Interviewer: One arginine on a target helix meets both an acidic side chain and hydrophobic ones from our nanobody. The target is a VapC family toxin from Nitriliruptoria, possibly just one domain.

The target sequence: MTLLIDTSVIMYAGGAAHPHREACRAVLQQVADGHLDAVVSTEVVQEILHRFSRGDRDIGVRMARSVLDLFGTLVPVDRAVMADATVRFRSAAELSARDALHAATCAVHGLEAIVSVDTDFDGLPDVRRVPPEALDQRH

The starting nanobody: QVQLVESGGGLVQVGGSLRLSCVVSGSNFNLSVMGWYRQAPGKRREMVADIFRRGHPDYAGSVKGRFTISRDNAKKTSYLQMNNVKPEDTGVYYCRLFLFGDYWGQGTQVTVSS

Where do they touch?

Designer: Every structure and binding verdict here is a prediction from a modelled interface, not a measurement. Numbering is sequential along each chain, not by an antibody scheme. That arginine, Arg62, forms a salt bridge with binder Asp50 and packs against CDR3. CDR2 also covers target Arg65, Ser66 and Asp69, while CDR1 reaches target Leu28 and Gln29.

Interviewer: The first candidate changes binder His56 to Ala, Phe98 to Trp and Leu99 to Tyr. His56 has no steady contact; the other two rest on target Arg62. What happens?

Designer: It is less likely to bind, by the model, and has no reliable pose. Larger rings may crowd Arg62, but the edits cannot be separated.

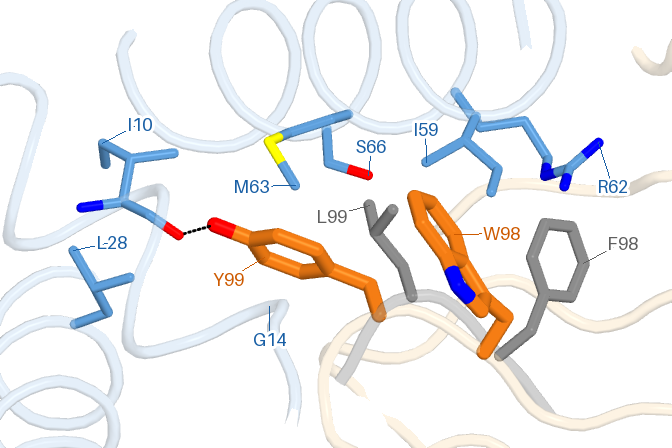
Leu99 to Tyr and Phe98 to Trp near target Arg62 and Met63, with old side chains gray, new ones orange and target residues blue. Dashes in these pictures mark polar contacts in a single prediction; the description keeps to bonds found in a majority of the models.

Interviewer: What about binder Asn30 to Ser and Arg53 to Ser? Asn30 grazes target Gln29 and Asp33; Arg53 hydrogen-bonds to target Ala32 and Asp69.

Designer: A predicted gain, making this the best design so far. Ser30 hydrogen-bonds to Gln29 and Asp33, and Ser53 holds Asp69 through both backbone and side chain. Short hydroxyl side chains probably suit these polar partners.

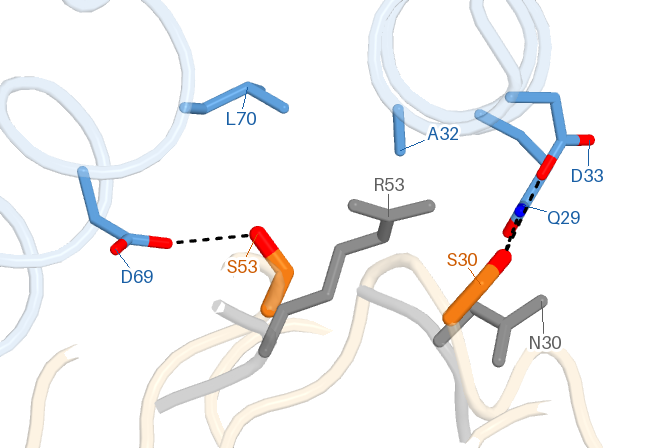
Arg53 to Ser and Asn30 to Ser, with target Gln29, Asp33 and Asp69.

Interviewer: From there, try binder Arg54 to Gly, Phe98 to Trp and Leu99 to Ile. Arg54 bonds to target Val31, Asp69 and Leu70; both CDR3 residues touch Arg62, and Leu99 also Met63.

Designer: The predicted effect is negative. The CDR3 pair keeps its partners, but Gly54 retains only a backbone bond to Asp69. Losing arginine's reach is a plausible cause.

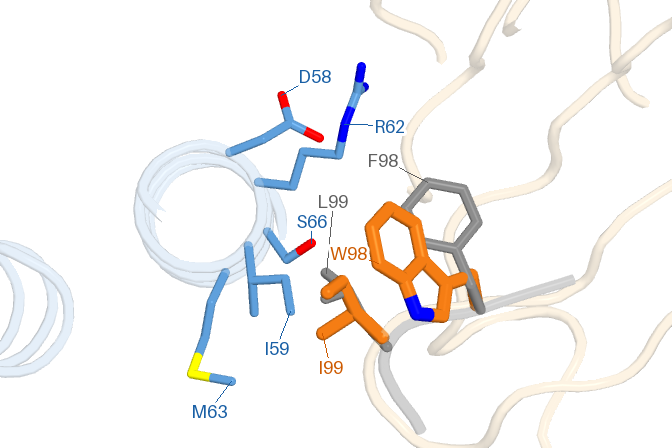
Leu99 to Ile and Phe98 to Trp beside target Arg62 and Met63.

Interviewer: And binder Asn28 to Leu with Phe52 to Trp? Asn28 brushes target Gln29, while Phe52 lies across Arg62, Arg65, Ser66 and Asp69.

Designer: The modelled interface deteriorates sharply, leaving no dependable pose. Tryptophan may be too broad for that helix face, though Leu28 could contribute.

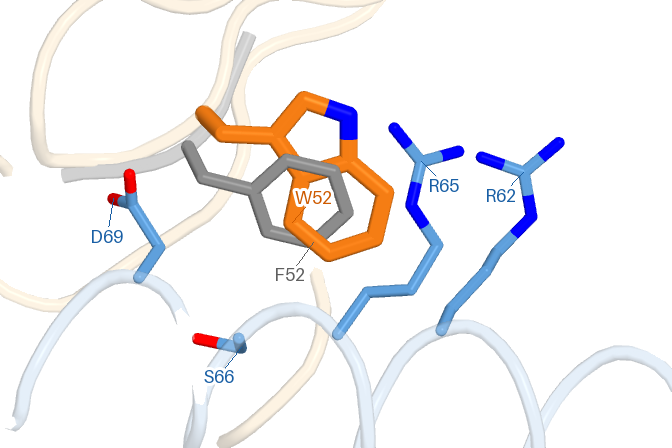
Phe52 to Trp, with target Arg62, Arg65, Ser66 and Asp69.

Interviewer: Suppose that same binder ring changes alone, Phe52 to Tyr?

Designer: It is more likely to bind, by the model, and becomes the best design so far. Tyr52 packs against target Arg65, Ser66 and Asp69, and binder Leu31 regains Gln29. No hydrogen bond from the new hydroxyl appears and other contacts vanish, so the reason is unclear.

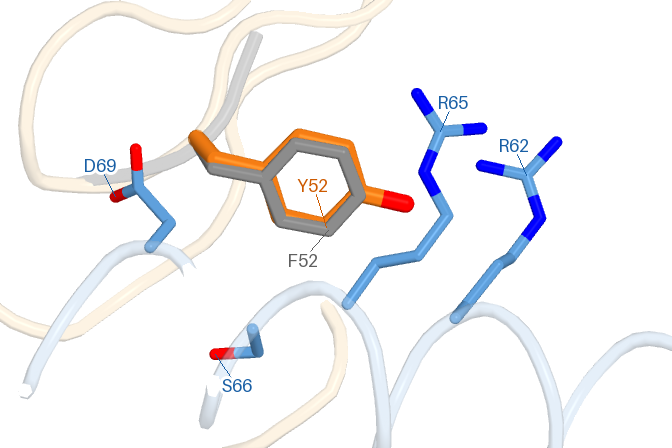
Phe52 to Tyr against target Arg65, Ser66 and Asp69.

Interviewer: Next come binder Phe98 to Tyr and Leu99 to Tyr, both currently against target Arg62.

Designer: A large predicted loss. Tyr98 stays on Arg62, while Tyr99 reaches target Gly14, Leu28 and Met63. Binder Phe100 loses Gly14, and Ser30 and Arg54 each give up a hydrogen bond, suggesting the added bulk disturbs neighbouring contacts.

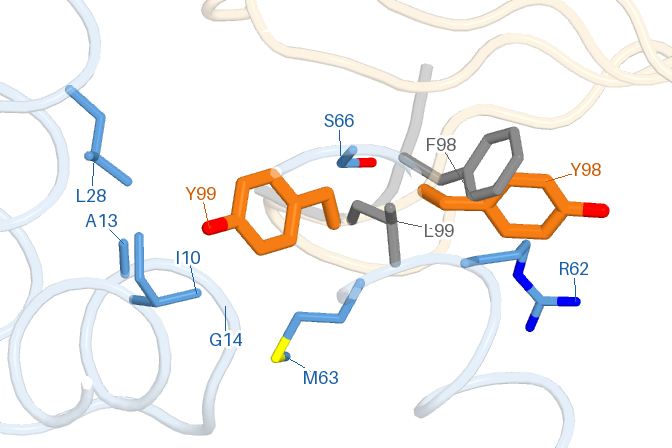
Leu99 to Tyr and Phe98 to Tyr among target Gly14, Leu28, Arg62 and Met63.

Interviewer: How about binder Met34 to Ile, Phe98 to Gly and Phe100 to Leu? Met34 has no steady partner, Phe98 touches target Arg62, and Phe100 covers target Ala13, Gly14 and Leu28.

Designer: The modelled interface improves, giving a new best design so far. Ile34 and Gly98 only skim Arg62; Leu100 meets Ala13 and Arg25. Binder Ser30 loses its hydrogen bonds, but Asn28 bonds to Gln29, Leu31 reaches Leu70 and Val33 reaches Arg62. A slimmer CDR3 may let the loops settle, though no single edit earns the credit.

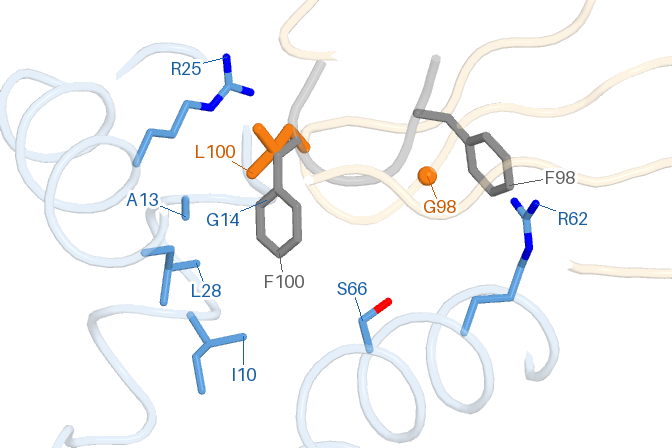
Phe100 to Leu and Phe98 to Gly, with target Ala13, Arg25 and Arg62.

Interviewer: Now take binder Ser30 to Ala and Asp50 to Leu. Ser30 hardly contacts target Gln29; Asp50 pairs with Arg62.

Designer: Binding becomes much less likely, by the model, with no trustworthy pose. Leucine cannot balance arginine's charge, so the missing salt bridge is the main suspect.

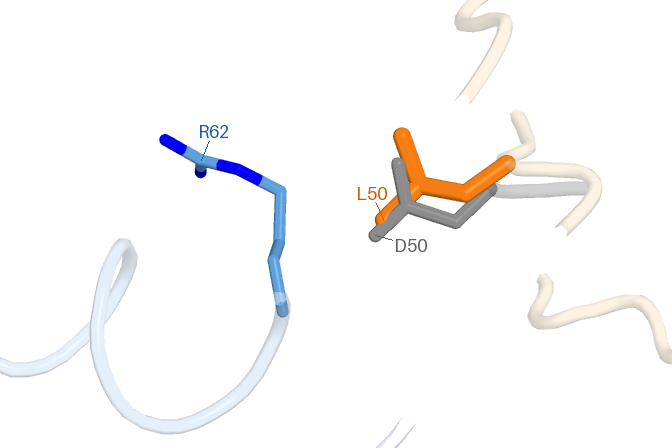
Asp50 to Leu beside target Arg62.

Interviewer: What of binder Ile34 to Pro, Asp50 to Gln and Gly55 to Tyr? Besides that salt bridge, they make only glancing contact, Ile34 with target Arg62 and Gly55 with Asp69.

Designer: The predicted effect is strongly negative, and the pose is uncertain. Glutamine is polar but uncharged, which again points to the bridge. Proline or tyrosine could also distort the backbone.

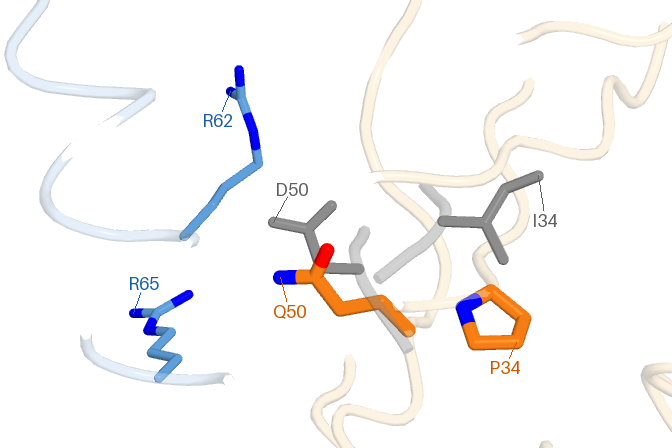
Asp50 to Gln and Ile34 to Pro, with target Arg62 and Arg65.

Interviewer: Consider binder Leu31 to Phe, Leu99 to Thr and Leu100 to Tyr. Leu31 touches target Leu28 and Leu70, Leu99 touches Ser66, and Leu100 touches Ala13 and Arg25.

Designer: That brings a heavy predicted loss, and the pose shifts. Phe31 moves to target Arg25, Thr99 to Arg62 and Met63, and Tyr100 to Gly14, Gly15, Phe52 and Ile59. Binder Arg96 loses its salt bridge with target Asp56. The rings may not fit where the leucines sit.

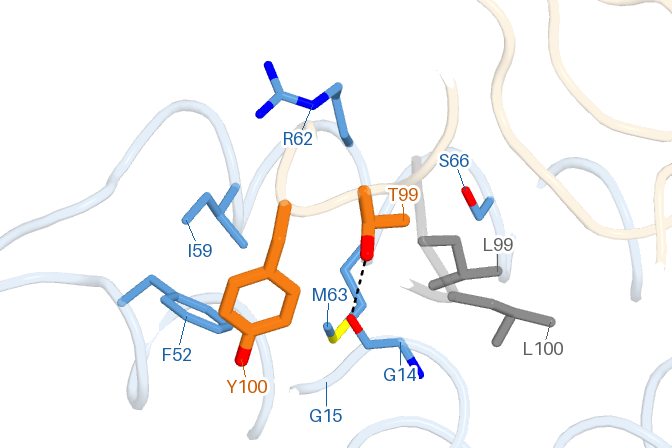
Leu100 to Tyr and Leu99 to Thr near target Gly14, Ile59 and Arg62, with the old binder laid onto the new pose.

Interviewer: And binder Asn28 to His, Val33 to Ala and Asp58 to Glu? They hold target Gln29 by a hydrogen bond, Arg62 by packing and Arg65 by a salt bridge, respectively.

Designer: The modelled interface deteriorates. Glu58 preserves the bridge, but His28 moves to target Arg25 and Ala33 only grazes Arg62 and Ser66. The lost bond and thinner packing may outweigh new polar contacts elsewhere.

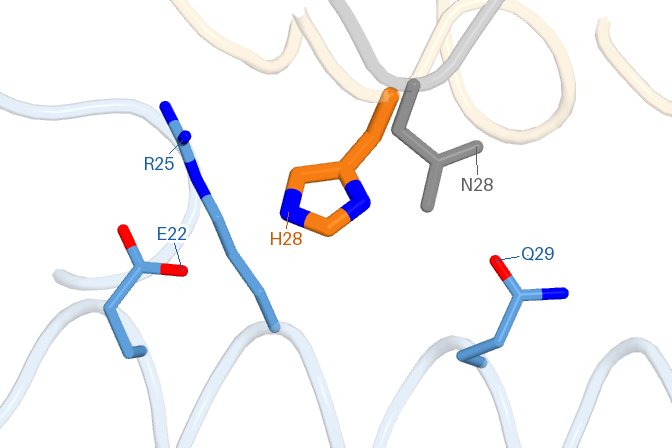
Asn28 to His, with target Arg25 and Gln29.

Interviewer: What does binder Tyr52 to Phe do? The tyrosine now spans target Arg62, Arg65, Ser66 and Asp69.

Designer: The prediction is essentially unchanged, so Tyr52 stays. Phenylalanine covers the same residues, suggesting that the ring does the work and the hydroxyl's earlier benefit depends on its surroundings.

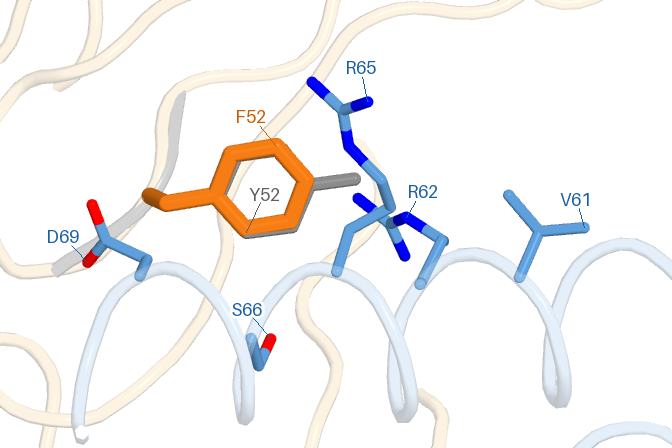
Tyr52 to Phe over target Arg62, Arg65, Ser66 and Asp69.

Interviewer: Try binder Leu31 to Ile, Gly35 to Ser and Asp102 to Leu. Leu31 sits on target Leu28 and Leu70, Gly35 skims Arg62, and Asp102 touches Ile59 near the like-charged Asp56.

Designer: It is far less likely to bind, by the model. Ser35 bonds to Arg62, but Ile31 trades Leu70 for Gln29 and Leu102 has no steady partner. Lost packing seems to outweigh any relief from repulsion.

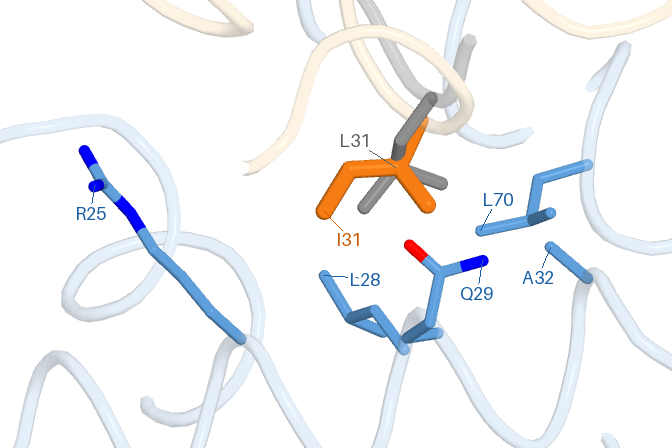
Leu31 to Ile among target Leu28, Gln29 and Leu70.

Interviewer: How do binder His56 to Asn and Leu100 to Arg fare? His56 brushes target Asp69; Leu100 rests on Ala13 and Arg25.

Designer: They give a steep predicted loss. Asn56 hydrogen-bonds to Asp69, but Arg100 moves to target Ile59, and binder Leu31 loses Leu70. A positive charge may be unwelcome near Arg25.

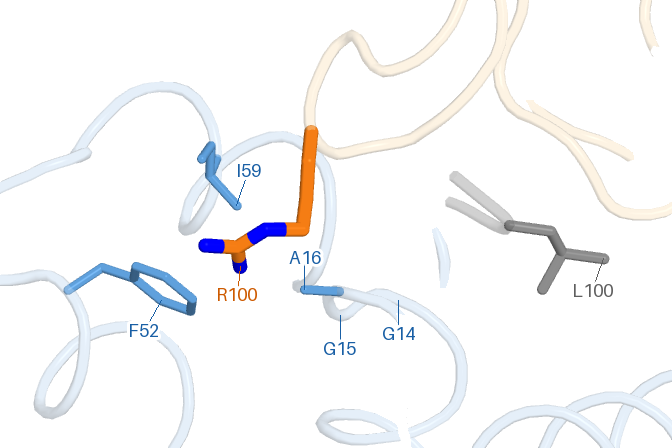
Leu100 to Arg near target Gly14 and Ile59, with the old binder laid onto the new pose.

Interviewer: And binder Gly55 to Phe with Leu99 to Trp? Gly55 grazes target Asp69, and Leu99 meets Ser66.

Designer: The modelled interface deteriorates badly. Phe55 finds target Arg65 and Leu68; Trp99 reaches Ile10 and Leu28 and bonds to Ser66. Yet binder Leu31 loses target Leu28 and Tyr52 loses Ser66, so the rings probably displace established packing.

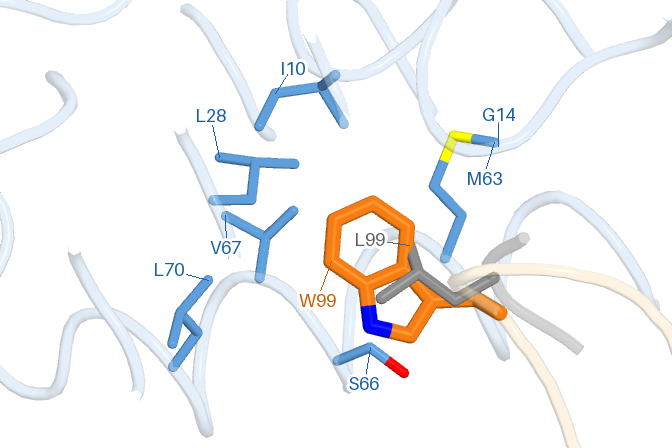
Leu99 to Trp among target Ile10, Leu28 and Ser66.

Interviewer: Which design comes out best overall?

Designer: The one carrying Asn30 to Ser, Met34 to Ile, Phe52 to Tyr, Arg53 to Ser, Phe98 to Gly and Phe100 to Leu. It is far more likely to bind than the start, by the model, with a confidently predicted interface.

Its sequence: QVQLVESGGGLVQVGGSLRLSCVVSGSNFSLSVIGWYRQAPGKRREMVADIYSRGHPDYAGSVKGRFTISRDNAKKTSYLQMNNVKPEDTGVYYCRLGLLGDYWGQGTQVTVSS

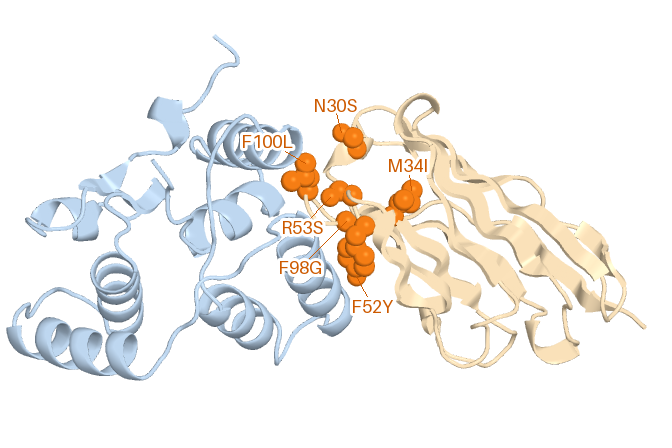
The whole final complex, with the target pale blue, the binder pale orange and side chains that differ from the start as orange spheres.

Interviewer: So what does this target want?

Designer: The predictions favor acidic side chains at binder positions 50 and 58, facing target Arg62 and Arg65, with Tyr or Phe at 52 along that helix. Binder Ser53 and Arg54 hold target Asp69, Asn28 bonds to Gln29, and Arg96 pairs with Asp56. Leucines at binder positions 31, 99 and 100, with Val33 and Gly98, give compact packing. Most edits come in groups, so individual blame is tentative, but the predictions argue against neutralizing position 50, putting tryptophan at 52, or adding bulk or positive charge at the CDR3 tip.